Researcher: The target is an NlpC/P60 family protein from Flavobacteriaceae, possibly a single domain of it.

Target sequence: MYDKPNDLESQPEFSKEETIFTAEQTNYTFRDSIVEYGMNLLGTPYVTAGNGKEGFDCSGYIYFVFQHFDIEVPRSTAGYENFGTEIPIEKVRKGDLLLFLSPTRDAIGHIGIVSAANGNESDFIHATSGSEMKVVITSLSNEGYTRRFVKAIRVL

Starting minibinder: QKIFILYEKKDKKNDKRKLTYALLKEDKDFVDVKIILIGKDGNSTIFNLKFKKKNLKKFEKFLKKLKKKLKKEEEEKLEKVIIEEILKFIESLN

Predicted starting complex, target first:
Amino acid sequence: MYDKPNDLESQPEFSKEETIFTAEQTNYTFRDSIVEYGMNLLGTPYVTAGNGKEGFDCSGYIYFVFQHFDIEVPRSTAGYENFGTEIPIEKVRKGDLLLFLSPTRDAIGHIGIVSAANGNESDFIHATSGSEMKVVITSLSNEGYTRRFVKAIRVL
Amino acid sequence: QKIFILYEKKDKKNDKRKLTYALLKEDKDFVDVKIILIGKDGNSTIFNLKFKKKNLKKFEKFLKKLKKKLKKEEEEKLEKVIIEEILKFIESLN
Repeated sequence: MYDKPNDLESQPEFSKEETIFTAEQTNYTFRDSIVEYGMNLLGTPYVTAGNGKEGFDCSGYIYFVFQHFDIEVPRSTAGYENFGTEIPIEKVRKGDLLLFLSPTRDAIGHIGIVSAANGNESDFIHATSGSEMKVVITSLSNEGYTRRFVKAIRVL
Repeated sequence: QKIFILYEKKDKKNDKRKLTYALLKEDKDFVDVKIILIGKDGNSTIFNLKFKKKNLKKFEKFLKKLKKKLKKEEEEKLEKVIIEEILKFIESLN
């Protein structure tokens, strides 16, 4: 049985053969779906030029996640120089992208997906070639990333 | 987790996507499903299902049929059709 939330009733639970079905109105967003998908890839190895489930480089991880949702983004970090809409760090949201300088070049060289928005202390998911060599969550307050932070962008 | 796009319409004037999609998570014995329908006001309706993993292939066939059916529907009727088809799927389980 399906009831709308504006009737103030809990959504009914239906069960048959240990099957459960409920319906609810919510503020769950497309951004939540993207981040959940990205978090399911935690631990995937870092692989140079990788963009598949066997391994990612940093932009390959972003490309793989957003392509899954039919959102067009650059495959390479170079494509991000003038891509998306710049967002003040204080206004970032889950699913926005954080862009960082390369440690060796004066250009965008690293990217992460905001998983928990908290201004300059936001968490982001990324494939890193640092000591982790895999998809991990890192805080923007981590010194290595704070120092290289360039901007946040919105592509949604 | 797997995603299945069930309905998509791009509004070129506003560069917006209107999506209905399913997210499937398998655990040890069950599959947890969210079917997310974006409404006209930007709020979402989530249809949550949980069923025995043995029914996963049957459910994937159901999603393919649902996708084909939703493609033919007016946006205003998506919610009703989704509910009706989910209930038929549940009734088909033994």

Modeller: All structures and changes in binding here are computed from predicted interfaces rather than measured.

Researcher: What happens when the binder takes Arg17 to Val, Asn48 to His and Lys50 to His?

Modeller: Predicted affinity falls. In the starting design, loop residue Arg17 grazes the target around Phe69 and Asp70, while Asn48 and Lys50, in the fourth strand, form backbone hydrogen bonds with target Thr22 and Ile20. Histidine can make those bonds too, but the mutant has no reliable pose, so the cause is unclear.

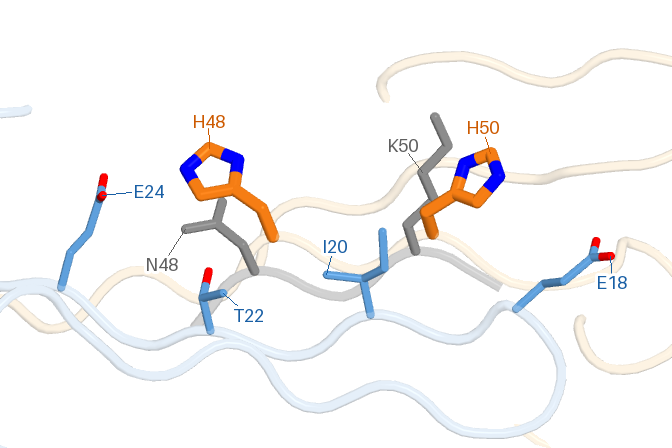
Binder Lys50 to His and Asn48 to His, overlaid on the earlier pose, with old side chains gray, new ones orange, and target Glu18, Ile20, Thr22 and Glu24 blue. These views use one predicted model apiece and draw its polar contacts as dashes; the text follows the consensus of the predictions, so the two can differ.

Researcher: And Lys34 to Gln, Ser44 to Ala and Phe51 to Leu in the binder's strands?

Modeller: The calculation disfavors them. Lys34 forms a salt bridge with target Glu36, Ser44 hydrogen-bonds to the backbone of target Tyr28, and Phe51 rests against target Thr19. Losing the charge, the hydroxyl or the ring could each matter, though the new placement is uncertain.

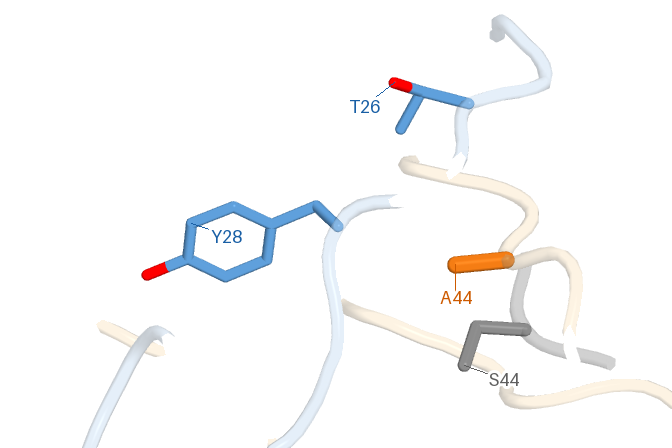
Binder Ser44 to Ala, with target Thr26 and Tyr28.

Researcher: How about Gln1 to Thr, Leu49 to Asp and Ile83 to Met?

Modeller: That mutant comes out behind in the prediction, without a dependable pose. Binder Gln1 only brushes target Tyr37, and helical Ile83 has no lasting target contact. Leu49 lies against target Phe21, where a charged aspartate would plausibly fit poorly, but its effect isn't isolated.

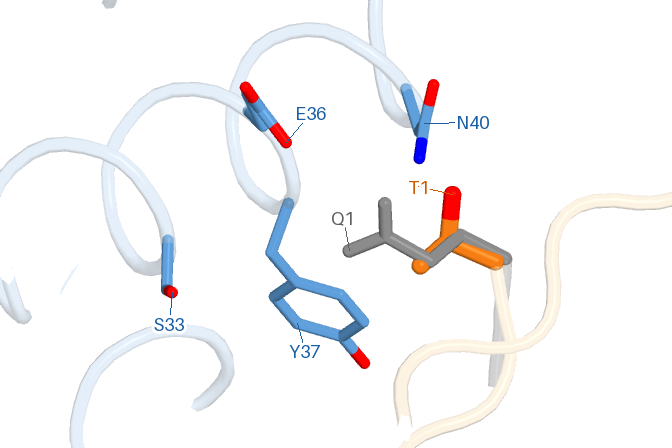
Binder Gln1 to Thr, overlaid on the earlier pose, with target Ser33, Glu36, Tyr37 and Asn40.

Researcher: Suppose the binder has Ile36 to His, Leu49 to Ile and Glu91 to Phe.

Modeller: Predicted affinity is lower. Ile36, in the third strand, offers a nonpolar surface to target Tyr28, which histidine would make more polar. Isoleucine at 49 stays hydrophobic, and Glu91, in the second helix, originally has a backbone hydrogen bond involving target Lys16. The mutant can't be placed confidently, and no single replacement can be blamed.

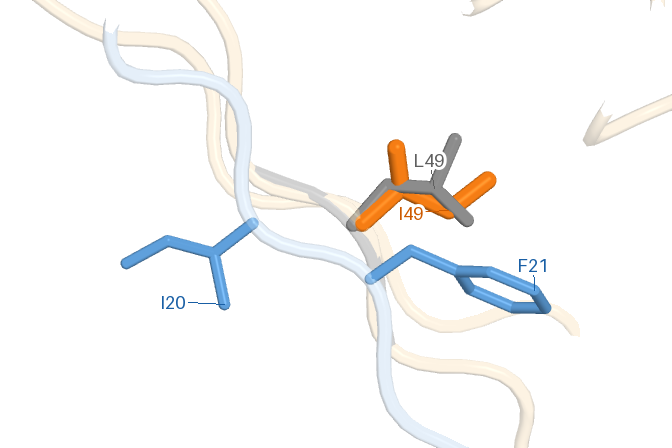
Binder Leu49 to Ile, overlaid on the earlier pose, with target Ile20 and Phe21.

Researcher: What about Ile3 to Tyr, Leu49 to Asn and Lys50 to Phe?

Modeller: The set is disfavored by the calculation. Ile3, in the binder's first strand, sits against target His68 and Phe69. Tyrosine adds a ring and a hydroxyl there, while the other replacements put a polar group near target Phe21 and a bulky one near Ile20. With the pose unresolved, their effects can't be separated.

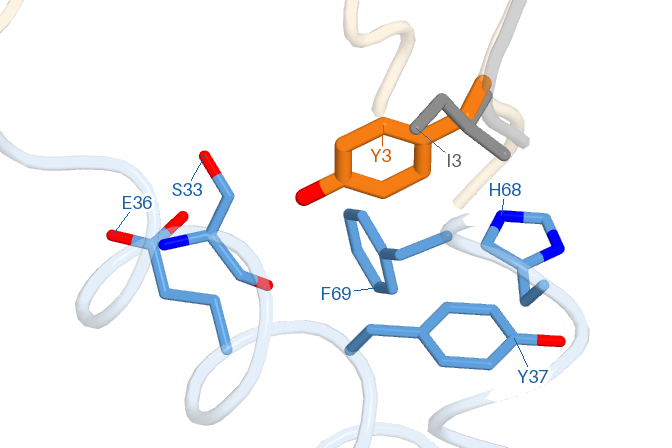
Binder Ile3 to Tyr, overlaid on the earlier pose, with target Ser33, Glu36, Tyr37, His68 and Phe69.

Researcher: How do Glu8 to Leu, Glu91 to Leu and Asn94 to Ile fare?

Modeller: They come out behind in the prediction. Binder Glu8 makes no consistent target contact, while Glu91 and the terminal Asn94 have backbone hydrogen bonds involving target Lys16 and Glu17. Hydrophobic side chains may suit those charged surroundings badly, though there is no trustworthy pose to show it.

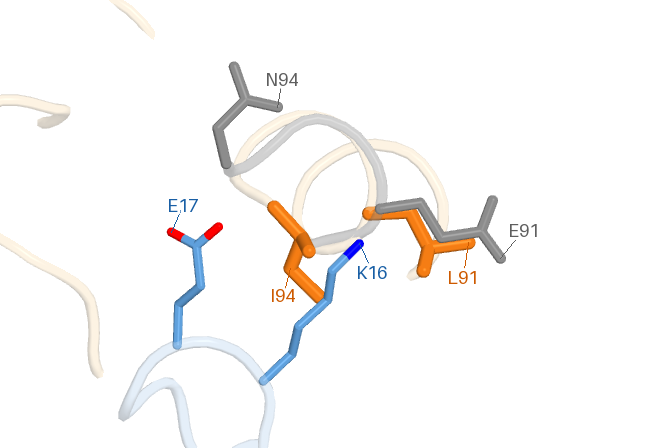
Binder Asn94 to Ile and Glu91 to Leu, overlaid on the earlier pose, with target Lys16 and Glu17.

Researcher: What does Arg17 to Tyr do alone?

Modeller: Predicted affinity falls. The binder's arginine only skims target Phe30, Phe69, Asp70 and Ile71, and the mutant's placement is unreliable. Its positive charge may help near Asp70, which would also fit the valine mutant, but such faint contacts explain little.

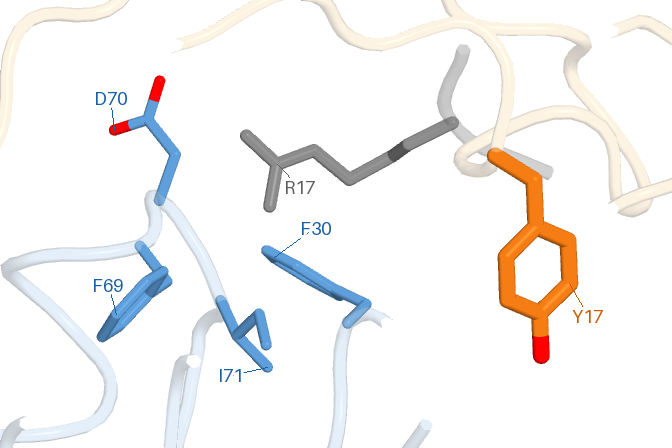
Binder Arg17 to Tyr, overlaid on the earlier pose, with target Phe30, Phe69, Asp70 and Ile71.

Researcher: And Leu23 to Tyr, in the binder's second strand?

Modeller: Its predicted affinity is lower. The leucine lightly touches target Tyr28 and Ser33. A larger, more polar ring might crowd that spot, although no convincing pose emerges to support the idea.

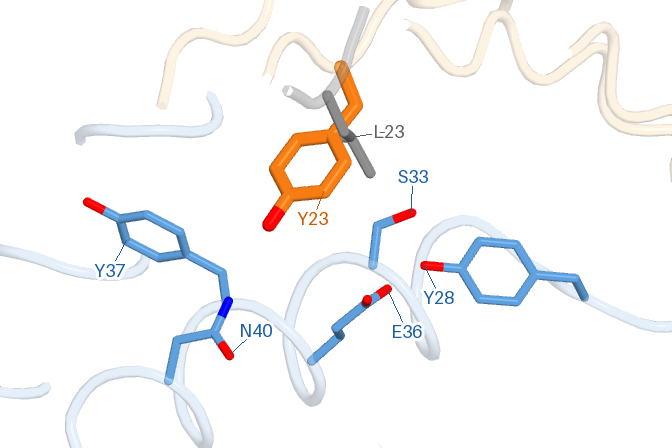
Binder Leu23 to Tyr, with target Tyr28, Ser33, Glu36, Tyr37 and Asn40.

Researcher: What comes of Asn43 to Tyr, Asn48 to Gly and Leu93 to Gln?

Modeller: The calculation disfavors the mutant and leaves its position uncertain, so the starting design remains the running best. Binder Asn43 hardly meets target Thr26, Asn48 pairs with the backbone of Thr22, and Leu93 leans on Thr19. Glycine could loosen the paired strand, and glutamine could weaken the nonpolar contact.

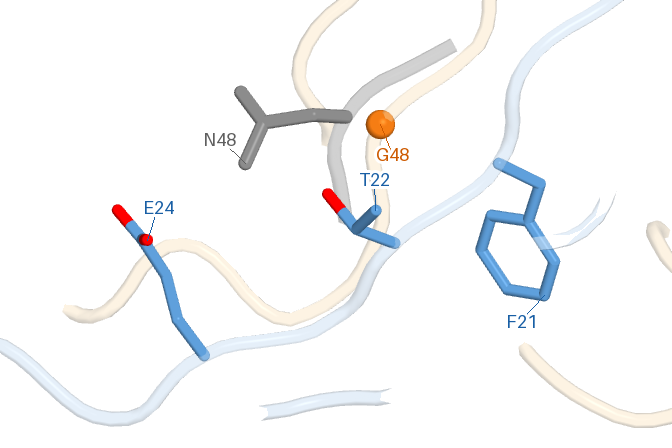
Binder Asn48 to Gly, overlaid on the earlier pose, with target Phe21, Thr22 and Glu24.

Researcher: How does Ile3 to Phe compare?

Modeller: Predicted affinity rises sharply, and this becomes the running best. Phenylalanine keeps the isoleucine's contacts with target His68 and Phe69 and also reaches target Phe30. The larger ring probably fills this aromatic patch on the target's helices more completely. Tyrosine here came with other replacements, so we can't tell whether its hydroxyl was a problem.

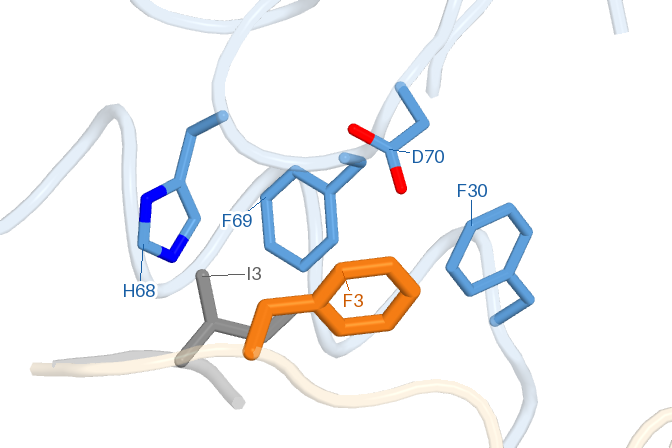
Binder Ile3 to Phe, with target Phe30, His68, Phe69 and Asp70.

Researcher: On that design, what about Lys16 to Glu, Asn48 to His and Leu49 to Ile?

Modeller: The mutant comes out ahead in the prediction, and all three carry forward. The binder's loop residue Lys16 has no stable contact, whereas glutamate forms a salt bridge with target Arg93. His48 retains the backbone bond to target Thr22 and adds packing against Glu24, and binder Lys50 now lies against target Ile20. On the other hand, Ile49 meets target Phe21 more lightly than leucine does, and binder Ile90 loses target Phe14.

The charge reversal is a plausible contributor, but the credit is shared. His48 and Ile49 each appeared in a disfavored mutant, so a group's result need not apply to every member.

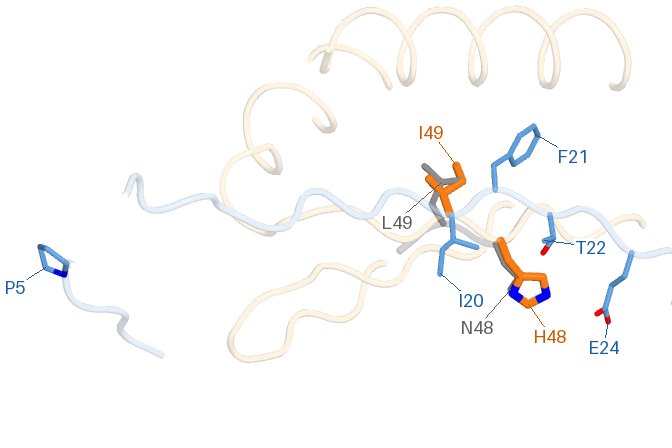
Binder Asn48 to His and Leu49 to Ile, with target Pro5, Ile20, Phe21, Thr22 and Glu24.

Researcher: What follows from Tyr21 to His, Asn43 to Gly and Lys50 to Arg?

Modeller: Predicted affinity is higher, making this the running best. In the binder's second strand, His21 preserves tyrosine's packing against target Phe30 and Ser33 and its hydrogen bond to Ser33. Gly43 grazes target Asn27 as well as Thr26, and Arg50 keeps lysine's backbone bond and packing with target Ile20. Elsewhere, binder Arg17 settles against target Leu156. These modest shifts don't clearly explain the gain.

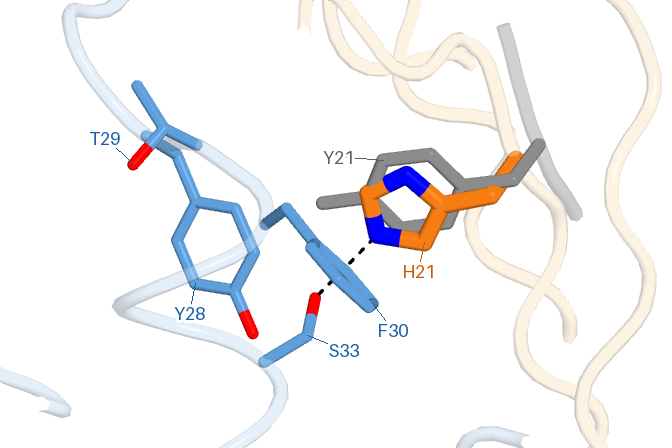
Binder Tyr21 to His, with target Tyr28, Thr29, Phe30 and Ser33.

Researcher: And Ile5 to Pro, Asp15 to Gly and Arg17 to Tyr?

Modeller: Predicted affinity falls steeply, with no reliable pose. Binder Ile5 has no persistent target contact, but proline could disrupt its strand. The loop replacements remove an acid that brushes target Arg154 and the arginine that meets Leu156. Tyrosine at 17 was already disfavored alone, though its share here is unknown.

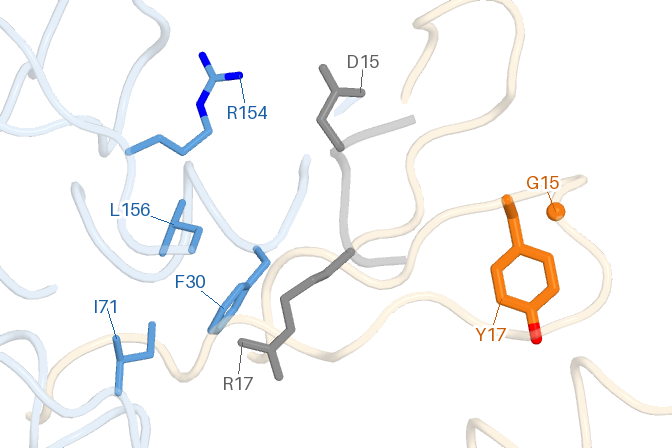
Binder Arg17 to Tyr and Asp15 to Gly, overlaid on the earlier pose, with target Phe30, Ile71, Arg154 and Leu156.

Researcher: What about the binder's Arg17 to His, Phe30 to Gln and Ser44 to Arg?

Modeller: That comes out far behind in the prediction. In the running best, Arg17 contacts target Leu156, the binder's Phe30 rests on target Glu18, and Ser44 hydrogen-bonds to the backbone of target Thr26 and Tyr28. Serine's small hydroxyl may be hard to replace, which would fit the alanine mutant too, but neither replacement is isolated and both poses are doubtful.

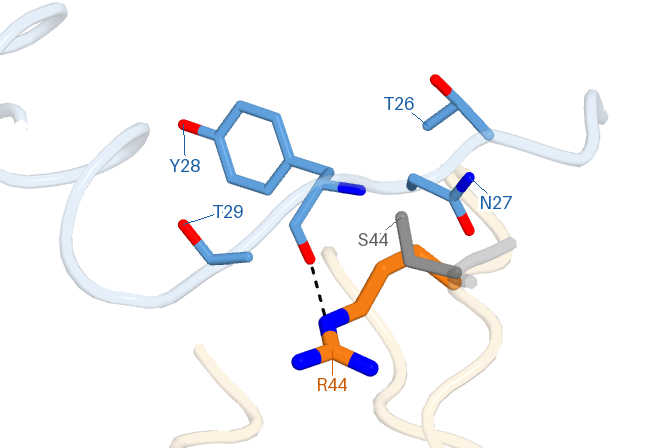
Binder Ser44 to Arg, with target Thr26, Asn27, Tyr28 and Thr29.

Researcher: And Glu91 to Lys by itself?

Modeller: The calculation strongly disfavors it and finds no dependable placement. Binder Glu91 has no steady target contact in the running best, so contacts don't explain this. Its negative charge may help near target Lys16 or within the lysine-rich binder, consistent with the phenylalanine and leucine mutants.

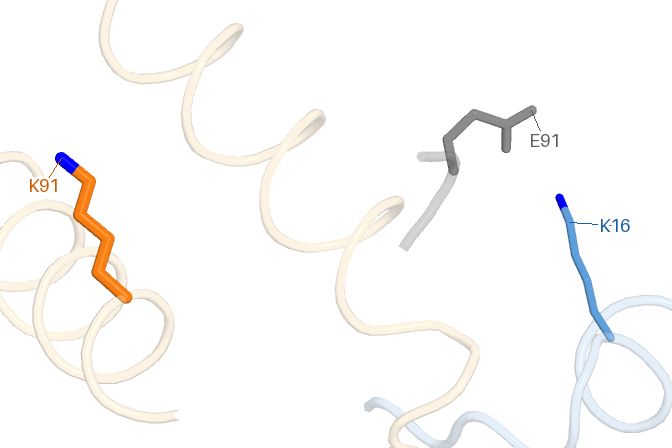
Binder Glu91 to Lys, overlaid on the earlier pose, with target Lys16.

Researcher: Which design is best overall?

Modeller: The one combining Ile3 to Phe, Lys16 to Glu, Tyr21 to His, Asn43 to Gly, Asn48 to His, Leu49 to Ile and Lys50 to Arg. Its predicted affinity is far higher than the starting design's, and its interface is modelled with confidence.

Final sequence: QKFFILYEKKDKKNDERKLTHALLKEDKDFVDVKIILIGKDGGSTIFHIRFKKKNLKKFEKFLKKLKKKLKKEEEEKLEKVIIEEILKFIESLN

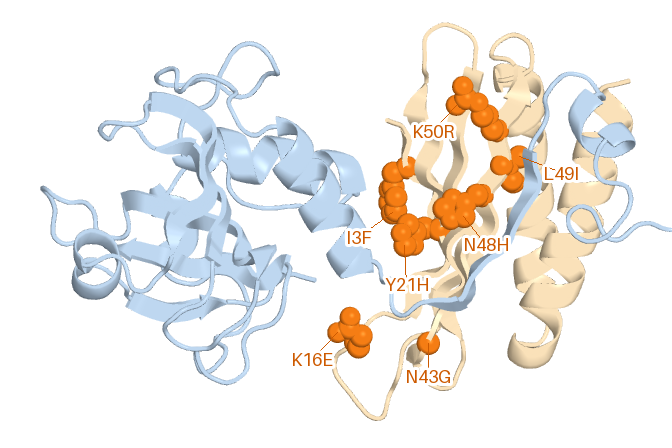
The whole final complex, with the target pale blue, the binder pale orange, and side chains that differ from the start as orange spheres.

Researcher: So what does this target want from a binder?

Modeller: The predictions favor a strand that pairs with target Ile20 to Thr26 through the backbone of binder positions 44, 46, 48 and 50, with serine at 44. Hydrophobic side chains surround it: binder Phe47, Ile86, Leu87 and Ile90 cover target Phe21, while Ile36 and Ile46 meet target Tyr28.

The clearest single gain is phenylalanine at binder position 3, against target Phe30, His68 and Phe69. The favored design also has a hydrogen-bonding ring at 21 for target Ser33, lysine at 34 for target Glu36, and glutamate at 16 for target Arg31 and Arg93.

The predictions argue against tyrosine at binder positions 17 and 23 and lysine at 91, each disfavored alone. Less certainly, since they appear only in combinations, avoid aspartate or asparagine at 49, glycine or proline within the strands, and replacing Ser44.